# Reading a minibinder's interface with YbeY

The target is endoribonuclease YbeY from Verrucomicrobiota, possibly a single domain of it: MSSNPPPEHLPELLLVNRQRTVSYDVKFIRRIGELAMPHCVAACKSDEAALASLRSVEVSIVSDKTIAKVHGEFFDDPTPTDVITFLHGELVLGAETIRANAKTYRQSPNDEAALCVVHGLLHLAGWNDLRKREAESMAKRQEKIFQLARAALKSA

The starting minibinder is: MHLIPLRERFEYVLRIIEKHGLKDEEVEEIVKELEKEVEEVAELRRKYGEDDPEYRRLLLRVREELFGFFMKVIRELGLDAEEYINVRNRDR

The predicted pose of the binder on its target:
Amino acid sequence: MSSNPPPEHLPELLLVNRQRTVSYDVKFIRRIGELAMPHCVAACKSDEAALASLRSVEVSIVSDKTIAKVHGEFFDDPTPTDVITFLHGELVLGAETIRANAKTYRQSPNDEAALCVVHGLLHLAGWNDLRKREAESMAKRQEKIFQLARAALKSA
Amino acid sequence: MHLIPLRERFEYVLRIIEKHGLKDEEVEEIVKELEKEVEEVAELRRKYGEDDPEYRRLLLRVREELFGFFMKVIRELGLDAEEYINVRNRDR
């Protein structure tokens, strides 16, 4: 049981699947994100973190072609990636890259996609992975929150 | 069921413009037009509901216009995209 009161405002998670190349359990991914949300808000690095004031977070699962286009539009690097986080409260997930990463890391594609959502929420909470120590710390927190959300799903 | 809050996203871009003290006639004209469109989307939702095809079509169009305007603000005004957008890089 958490001894901390819940935050006054929890962002609503809005998930849409915009591709059909990779089969995802959208309900599972959304539910993990929803269960992770209070933990991500509690992990905000400061009151100025985007997640501390956002009313909603949109998650879009798109093709690698689409995410590569987005990557190119902002950074002149039209290569796919697994997740892009917009601090205005938008996460874009690259479906084929997530499936490939799931295989590499011995995760189901659904678990890997849900982990990408938690990763994006932590970026919105002010965490970064720019340096090795910070990346290690963020990965540990990401895994802890994912497991808490997964456990809460089973208890429901 | 909840839809993307266009008003919140529009206001986010307005805050970026205000923070950087931008006074540009083209930008001000775009802001004026986008505000009309965001309000029109909200009005269609109130009148016809979330499942109305015209509402949904306008919602998606205005969402894309806001995204384009956000990109314009970041790139044309010389703002650092990395301050607003994170791209995961697992190979670094």
């Amino acid at each position: 049981m958490s001894s901390n009161p819940p935050p006054e405002h929890l962002p609503e998670l809005l998930l849409v699947n915009r591709q059909r190349t990779v089969s995802y359990d959208v309900k599972f991914i959304r539910r993990i994100g929803e269960l992770a949300m209070p933990h991500c808000v509690a992990a905000c690095k400061s009151d100025e973190a985007a997640l501390a004031s956002l009313r909603s977070v949109e998650v879009s699962i798109v093709s690698d072609k689409t995410i590569a286009k987005v990557h190119g539009e902002f950074f002149d690097d039209p290569t796919p990636t697994d997740v892009i986080t917009f601090l205005h409260g938008e996460l874009v997930l690259g479906a084929e890259t997530i499936r490939a990463n799931a295989k590499t890391y011995r995760q189901s594609p659904n678990d890997e996609a849900a982990l990408c959502v938690v990763h994006g929420l932590l970026h919105l909470a002010g965490w970064n992975d720019l340096r090795k120590r910070e990346a290690e710390s963020m990965a540990k927190r990401q895994e802890k929150i994912f497991q808490l959300a997964r456990a809460a799903l089973k208890s429901a | 069921m909840h839809l993307i809050p266009l008003r919140e996203r529009f206001e986010y871009v307005l805050r970026i413009i205000e923070k950087h003290g931008l006074k540009d006639e083209e930008v001000e004209e775009i802001v004026k037009e986008l505000e009309k469109e965001v309000e029109e989307v909200a009005e269609l939702r109130r009148k016809y509901g979330e499942d109305d095809p015209e509402y949904r079509r306008l919602l998606l169009r205005v969402r894309e216009e806001l995204f384009g305007f956000f990109m314009k603000v970041i790139r044309e005004l010389g703002l650092d995209a990395e301050e607003y957008i994170n791209v995961r890089n697992r190979d670094r």

The target site combines an aromatic patch (Phe74, Phe75, Phe86), an exposed strand edge around Thr85, and the acidic Glu58 and Glu90. Binder helices 1 and 3 and a short strand cover it. All mutations are in the binder. Structures and binding effects alike are computed rather than measured, and may be mistaken.

## Variant 1

What follows from p.Phe67Glu, p.Met71Phe, p.Ala81Val and p.Asn86Lys? Phe67, Met71 and Ala81 rest on the target's aromatic patch, while Asn86 hydrogen-bonds to target His123.

The variant is a poorer predicted binder. Lys86 loses that bond, and Glu67 trades aromatic packing for a place near target Glu73, where like charges probably repel.

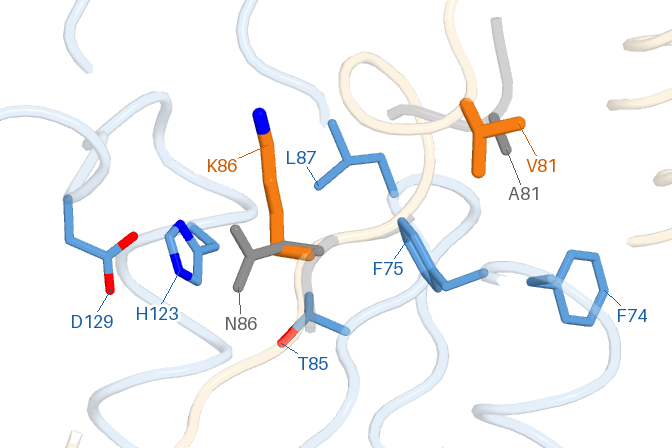
p.Asn86Lys and p.Ala81Val near target Phe75, Thr85 and His123, with old side chains gray, new ones orange and target residues blue. In every panel, a dashed line is a polar contact in that particular model; the text goes by what most predictions agree on, which may be fewer bonds.

## Variant 2

What does p.Tyr84Asp do alone? This loop tyrosine pairs its backbone with target Leu87.

It yields a far poorer predicted binder, with no reliable placement on the target. A backbone bond does not require tyrosine, so the contacts leave this unexplained.

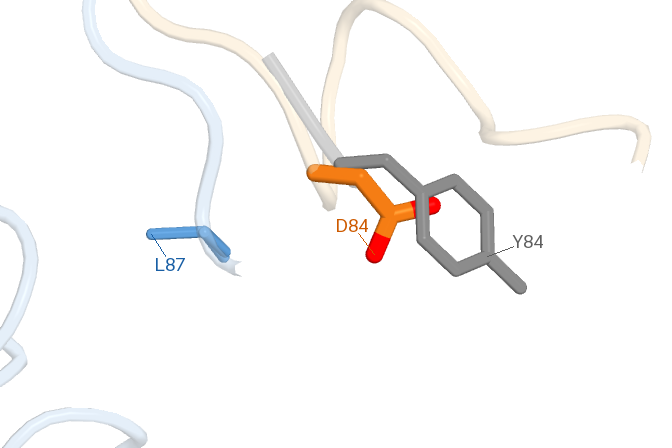
p.Tyr84Asp beside target Leu87.

## Variant 3

How does helix 3 take p.Phe67Trp, p.Phe70Leu and p.Arg75Met? Both phenylalanines contact target Phe74 and Phe86, and Arg75 forms a salt bridge with target Asp76.

A poorer predicted binder results. Trp67 leaves target Phe74, Leu70 only grazes the surface, and Met75 loses the bridge. Any of these losses could contribute.

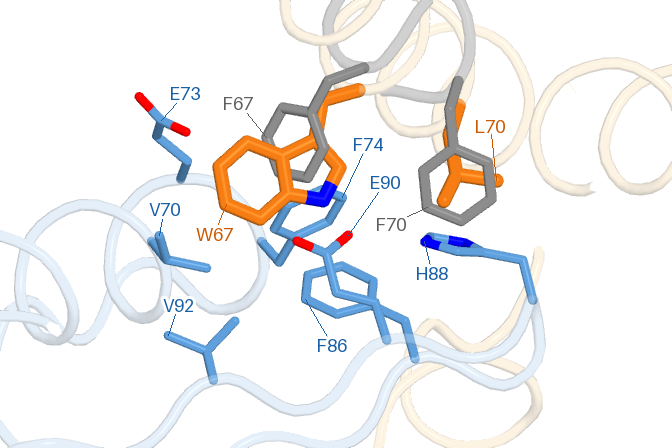
p.Phe67Trp and p.Phe70Leu near target Val70, Phe74 and Phe86.

## Variant 4

What about p.Phe70Tyr, p.Glu83Asp and p.Ile85His? Phe70 and Ile85 lie against the aromatic patch, while Glu83 brushes target Leu87.

This is a far poorer predicted binder, and its position on the target is uncertain. Polar groups at 70 and 85 may be costly to bury among phenylalanines.

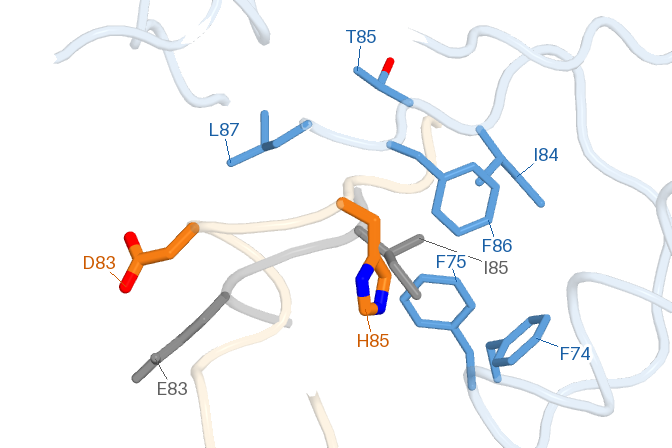
p.Ile85His and p.Glu83Asp near target Phe74, Phe75, Phe86 and Leu87.

## Variant 5

How do p.Tyr12Lys, p.Arg63Ala and p.Met71Leu fare? Tyr12 covers target Leu87 and His88, Arg63 bridges target Glu58 and Glu90, and Met71 touches target Glu73 and Phe74.

They make a far poorer predicted binder, without a dependable bound arrangement. Losing both a ring and the salt bridges plausibly loosens the helices' hold.

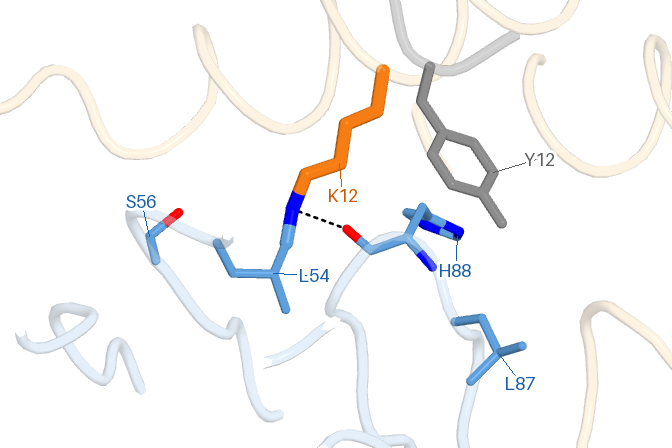
p.Tyr12Lys near target Leu87 and His88.

## Variant 6

What happens with p.Tyr84Ala, p.Ile85Thr, p.Val87Arg and p.Arg88Lys? Tyr84 and Arg88 pair backbones with the target strand, while Ile85 and Val87 meet target Phe75 and its neighbors.

The outcome is a far poorer predicted binder that cannot be placed with confidence. Threonine and arginine probably suit these largely nonpolar sites badly.

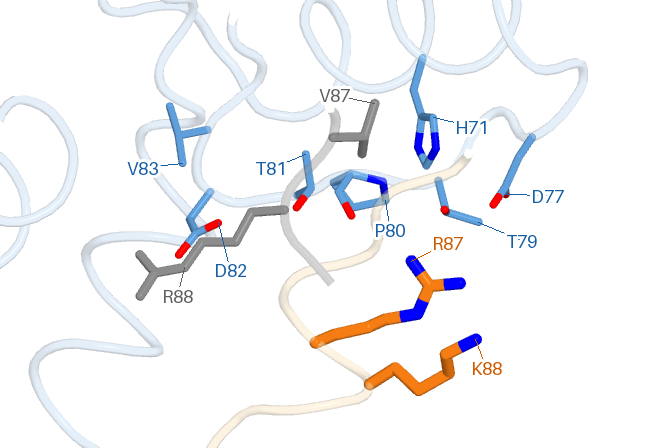
p.Val87Arg and p.Arg88Lys, laid onto the earlier design's pose, near target His71, Thr81 and Asp82.

## Variant 7

What is the effect of p.Gly68Lys? This helix 3 glycine has no lasting contact with the target.

The variant is a better predicted binder and becomes the best design so far. Lys68 makes no stable contact either, though binder Glu8 gains a salt bridge to target Arg55. Lysine favors helices more than glycine does, so the benefit may be indirect.

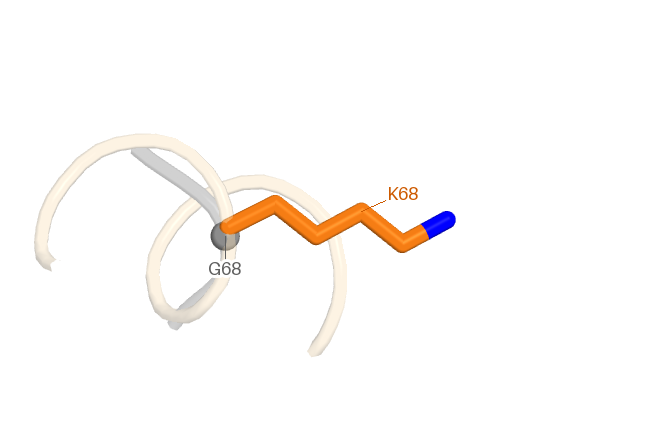
p.Gly68Lys, with no target residue close enough to draw.

## Variant 8

What comes of p.Pro5Ala, p.Arg9Ser and p.Phe70Val? Pro5 touches target Leu14, Arg9 bridges target Glu58 and Glu90, and Phe70 sits against target Phe74 and Phe86.

Together they give a far poorer predicted binder. Ala5 now touches target Glu58, Ser9 loses both bridges, and Val70 scarcely reaches target Phe74. The latter two seem too short for their sites.

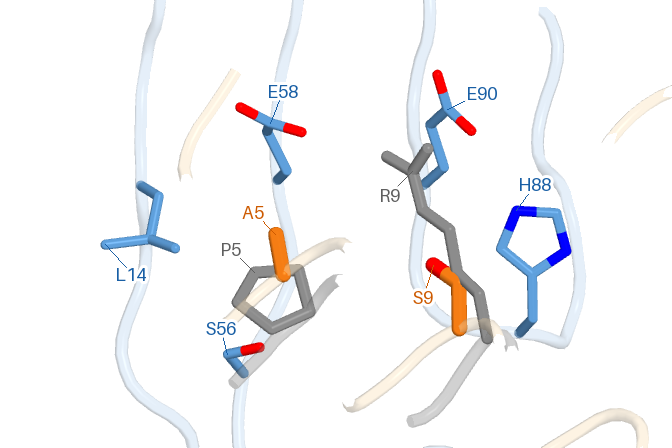
p.Arg9Ser and p.Pro5Ala near target Leu14, Glu58 and Glu90.

## Variant 9

Where do p.Glu8Gln, p.Phe67His and p.Met71Ala lead? Glu8 bonds to target Arg55 and Ser56, while Phe67 and Met71 share target Phe74.

They lead to a better predicted binder, now the best design so far. Gln8 gives up the salt bridge but adds a bond to the backbone of target His88. His67 keeps the aromatic packing and hydrogen-bonds to target Glu90, and Ala71 still touches target Phe74. The amide and imidazole can donate hydrogen bonds, which may explain the combined gain.

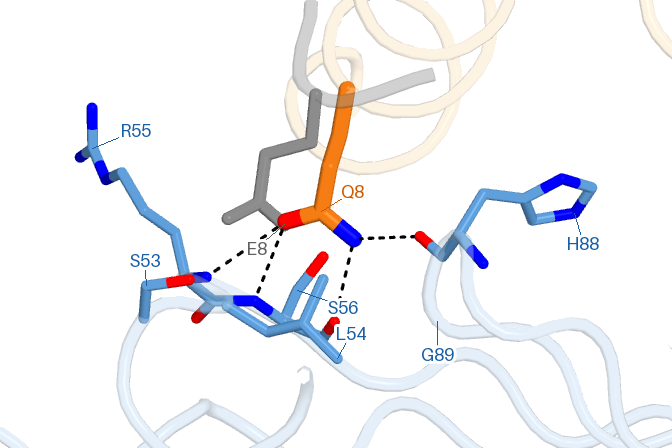
p.Glu8Gln near target Arg55, Ser56 and His88.

## Variant 10

How do p.Ile4Leu, p.Arg9Val, p.Phe70Ala and p.Arg90Lys compare? Ile4 skims target Arg55, Arg9 and Phe70 hold the acidic pair and aromatic patch, and Arg90 bridges target Glu112.

The combination is a poorer predicted binder. Leu4 gains contact with target Glu58 and Lys90 switches to target Asp82, but Val9 forms no bridges and Ala70 retains only target Phe74. These losses probably outweigh the gains.

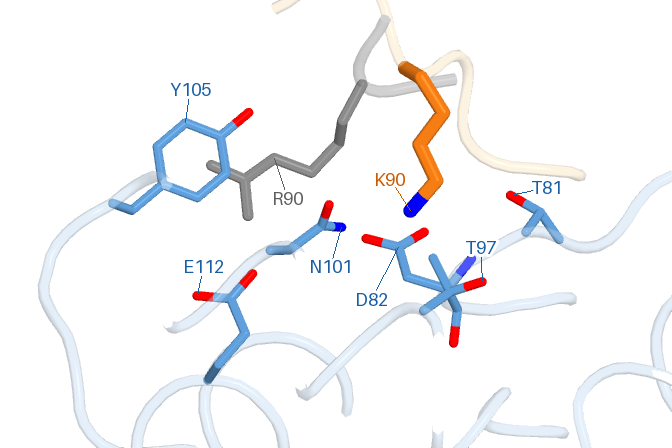
p.Arg90Lys near target Asp82, Tyr105 and Glu112.

## Variant 11

What do p.Pro5Ser, p.Tyr12Phe, p.Arg63Gln and p.Ala81Pro bring? Pro5 touches target Leu14 and Glu58, Tyr12 covers target Leu87 and His88, and Ala81 meets target Phe75. Arg63 bridges the acidic pair but lies near target Arg18.

A better predicted binder emerges and takes over as the best design so far. Ser5 hydrogen-bonds to target Glu58, Gln63 bonds to both target Arg18 and Glu58, and Phe12 and Pro81 preserve the packing. Relief of arginine–arginine repulsion may help, although no mutation is isolated.

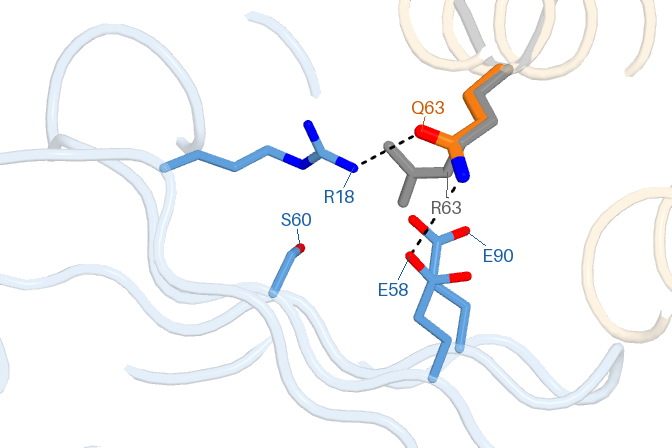
p.Arg63Gln near target Arg18, Glu58 and Glu90.

## Variant 12

What does p.Arg88Pro change? Arg88 bridges target Asp82 and hydrogen-bonds to target Thr81, Val83 and His119.

The variant is an about equally good predicted binder and is not carried forward. Pro88 merely touches target Val83. Binder Arg92 replaces Arg90 in bridging target Glu112, but the contacts do not fully explain the tolerance.

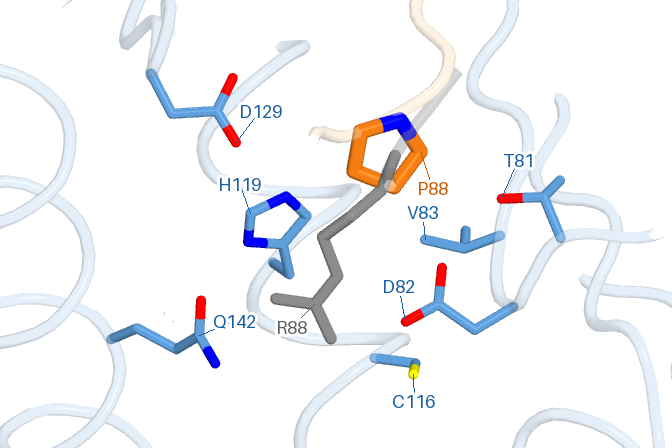
p.Arg88Pro near target Asp82, Val83 and His119.

## Variant 13

And p.Arg9Gln, p.Glu82Ser and p.Arg88Glu? Arg9 bridges the acidic pair, Glu82 lies on target Phe75, and Arg88 bridges target Asp82.

This set makes a poorer predicted binder. Gln9 loses its bridges and Ser82 most of its packing, while Glu88 bonds to target His123 but approaches target Asp129. Less positive charge probably suits this acidic surface less well.

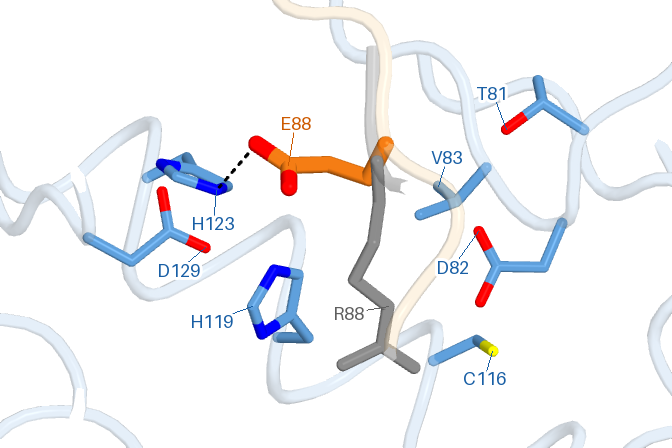
p.Arg88Glu near target Asp82, His123 and Asp129.

## Variant 14

How does p.Arg9Gln fare with p.Phe12Leu and p.Phe70Ile? All three original residues touch target His88; Phe12 also covers target Leu87, and Phe70 the aromatic patch.

Here the design is a poorer predicted binder. Gln9 again lacks the bridges, Leu12 loses target Leu87, and Ile70 keeps only target Phe74. Branched side chains seem to cover less than the rings.

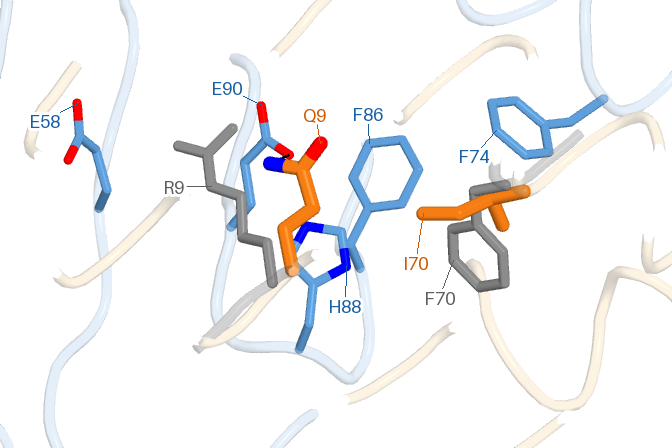
p.Arg9Gln and p.Phe70Ile near target Glu58, Phe74, Phe86 and Glu90.

## Variant 15

What does p.Ala71Phe do by itself? The alanine touches target Phe74.

It produces a poorer predicted binder. Phe71 adds contact with target Glu73, yet distant binder Met1 and His2 lose hydrogen bonds. The bulky ring may shift how the binder sits.

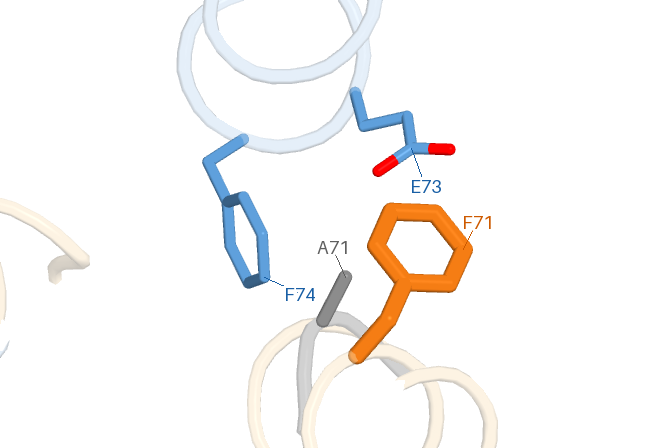
p.Ala71Phe beside target Glu73 and Phe74.

## Variant 16

What results from p.Phe12Leu, p.Leu60Tyr and p.Phe70Val? Leu60 rests on target Arg18, and the two rings flank target His88.

The variant is a far poorer predicted binder. Tyr60 stays on target Arg18, but Leu12 loses target Leu87, and Val70 loses target Phe86 and His88. Thinner packing is a likely cause.

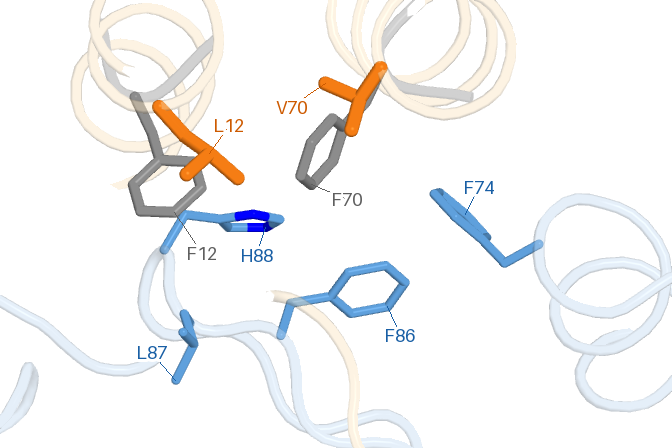
p.Phe70Val and p.Phe12Leu near target Phe74, Phe86, Leu87 and His88.

## Variant 17

What about p.His2Gln, p.Arg9Tyr, p.Ala71Asp and p.Tyr84Asn? His2 bonds to target Glu58, Arg9 bridges the acidic pair, Ala71 touches target Phe74, and Tyr84 pairs with target Leu87.

They leave a far poorer predicted binder. Asn84 keeps the backbone bond, but Gln2 and Tyr9 lose their hold on the acids. Asp71 also sits against target Glu73 and Phe74, probably a poor place for negative charge.

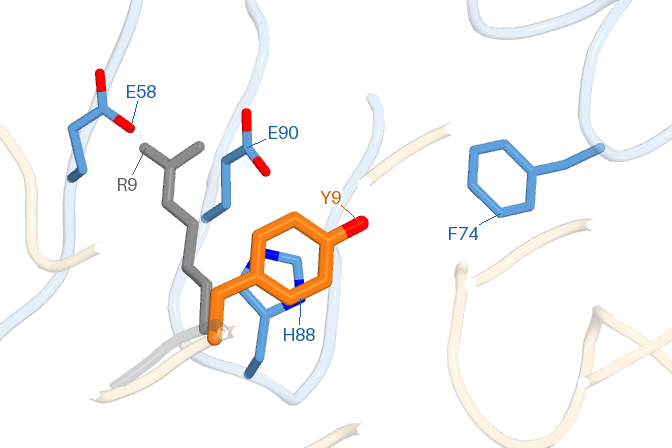
p.Arg9Tyr near target Glu58, His88 and Glu90.

## What the target wants

Variant 11 is the best overall, carrying the mutations of variants 7, 9 and 11, and is a far better predicted binder than the start: MHLISLRQRFEFVLRIIEKHGLKDEEVEEIVKELEKEVEEVAELRRKYGEDDPEYRRLLLRVQEELHKFFAKVIRELGLDPEEYINVRNRDR

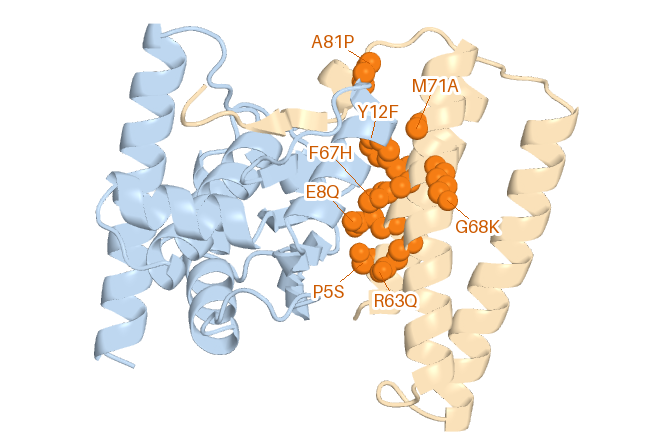
The final complex, with the target pale blue, the binder pale orange and side chains that differ from the start as orange spheres.

The predictions favor a binder with aromatic rings at 12 and 70 over target Phe74, Phe86, Leu87 and His88, and nonpolar Ile85 and Val87 on a strand paired with the target's. They favor Arg9 against target Glu58 and Glu90, with neutral hydrogen-bonding side chains at 5, 8, 63 and 67. Most of this evidence comes from combined mutations.

Single mutations support lysine over glycine at 68, alanine over phenylalanine at 71, and tyrosine over aspartate at 84, while 88 tolerates proline. The predictions argue against shrinking Phe70, removing Arg9, or putting negative charge beside the target's aromatic patch and acids.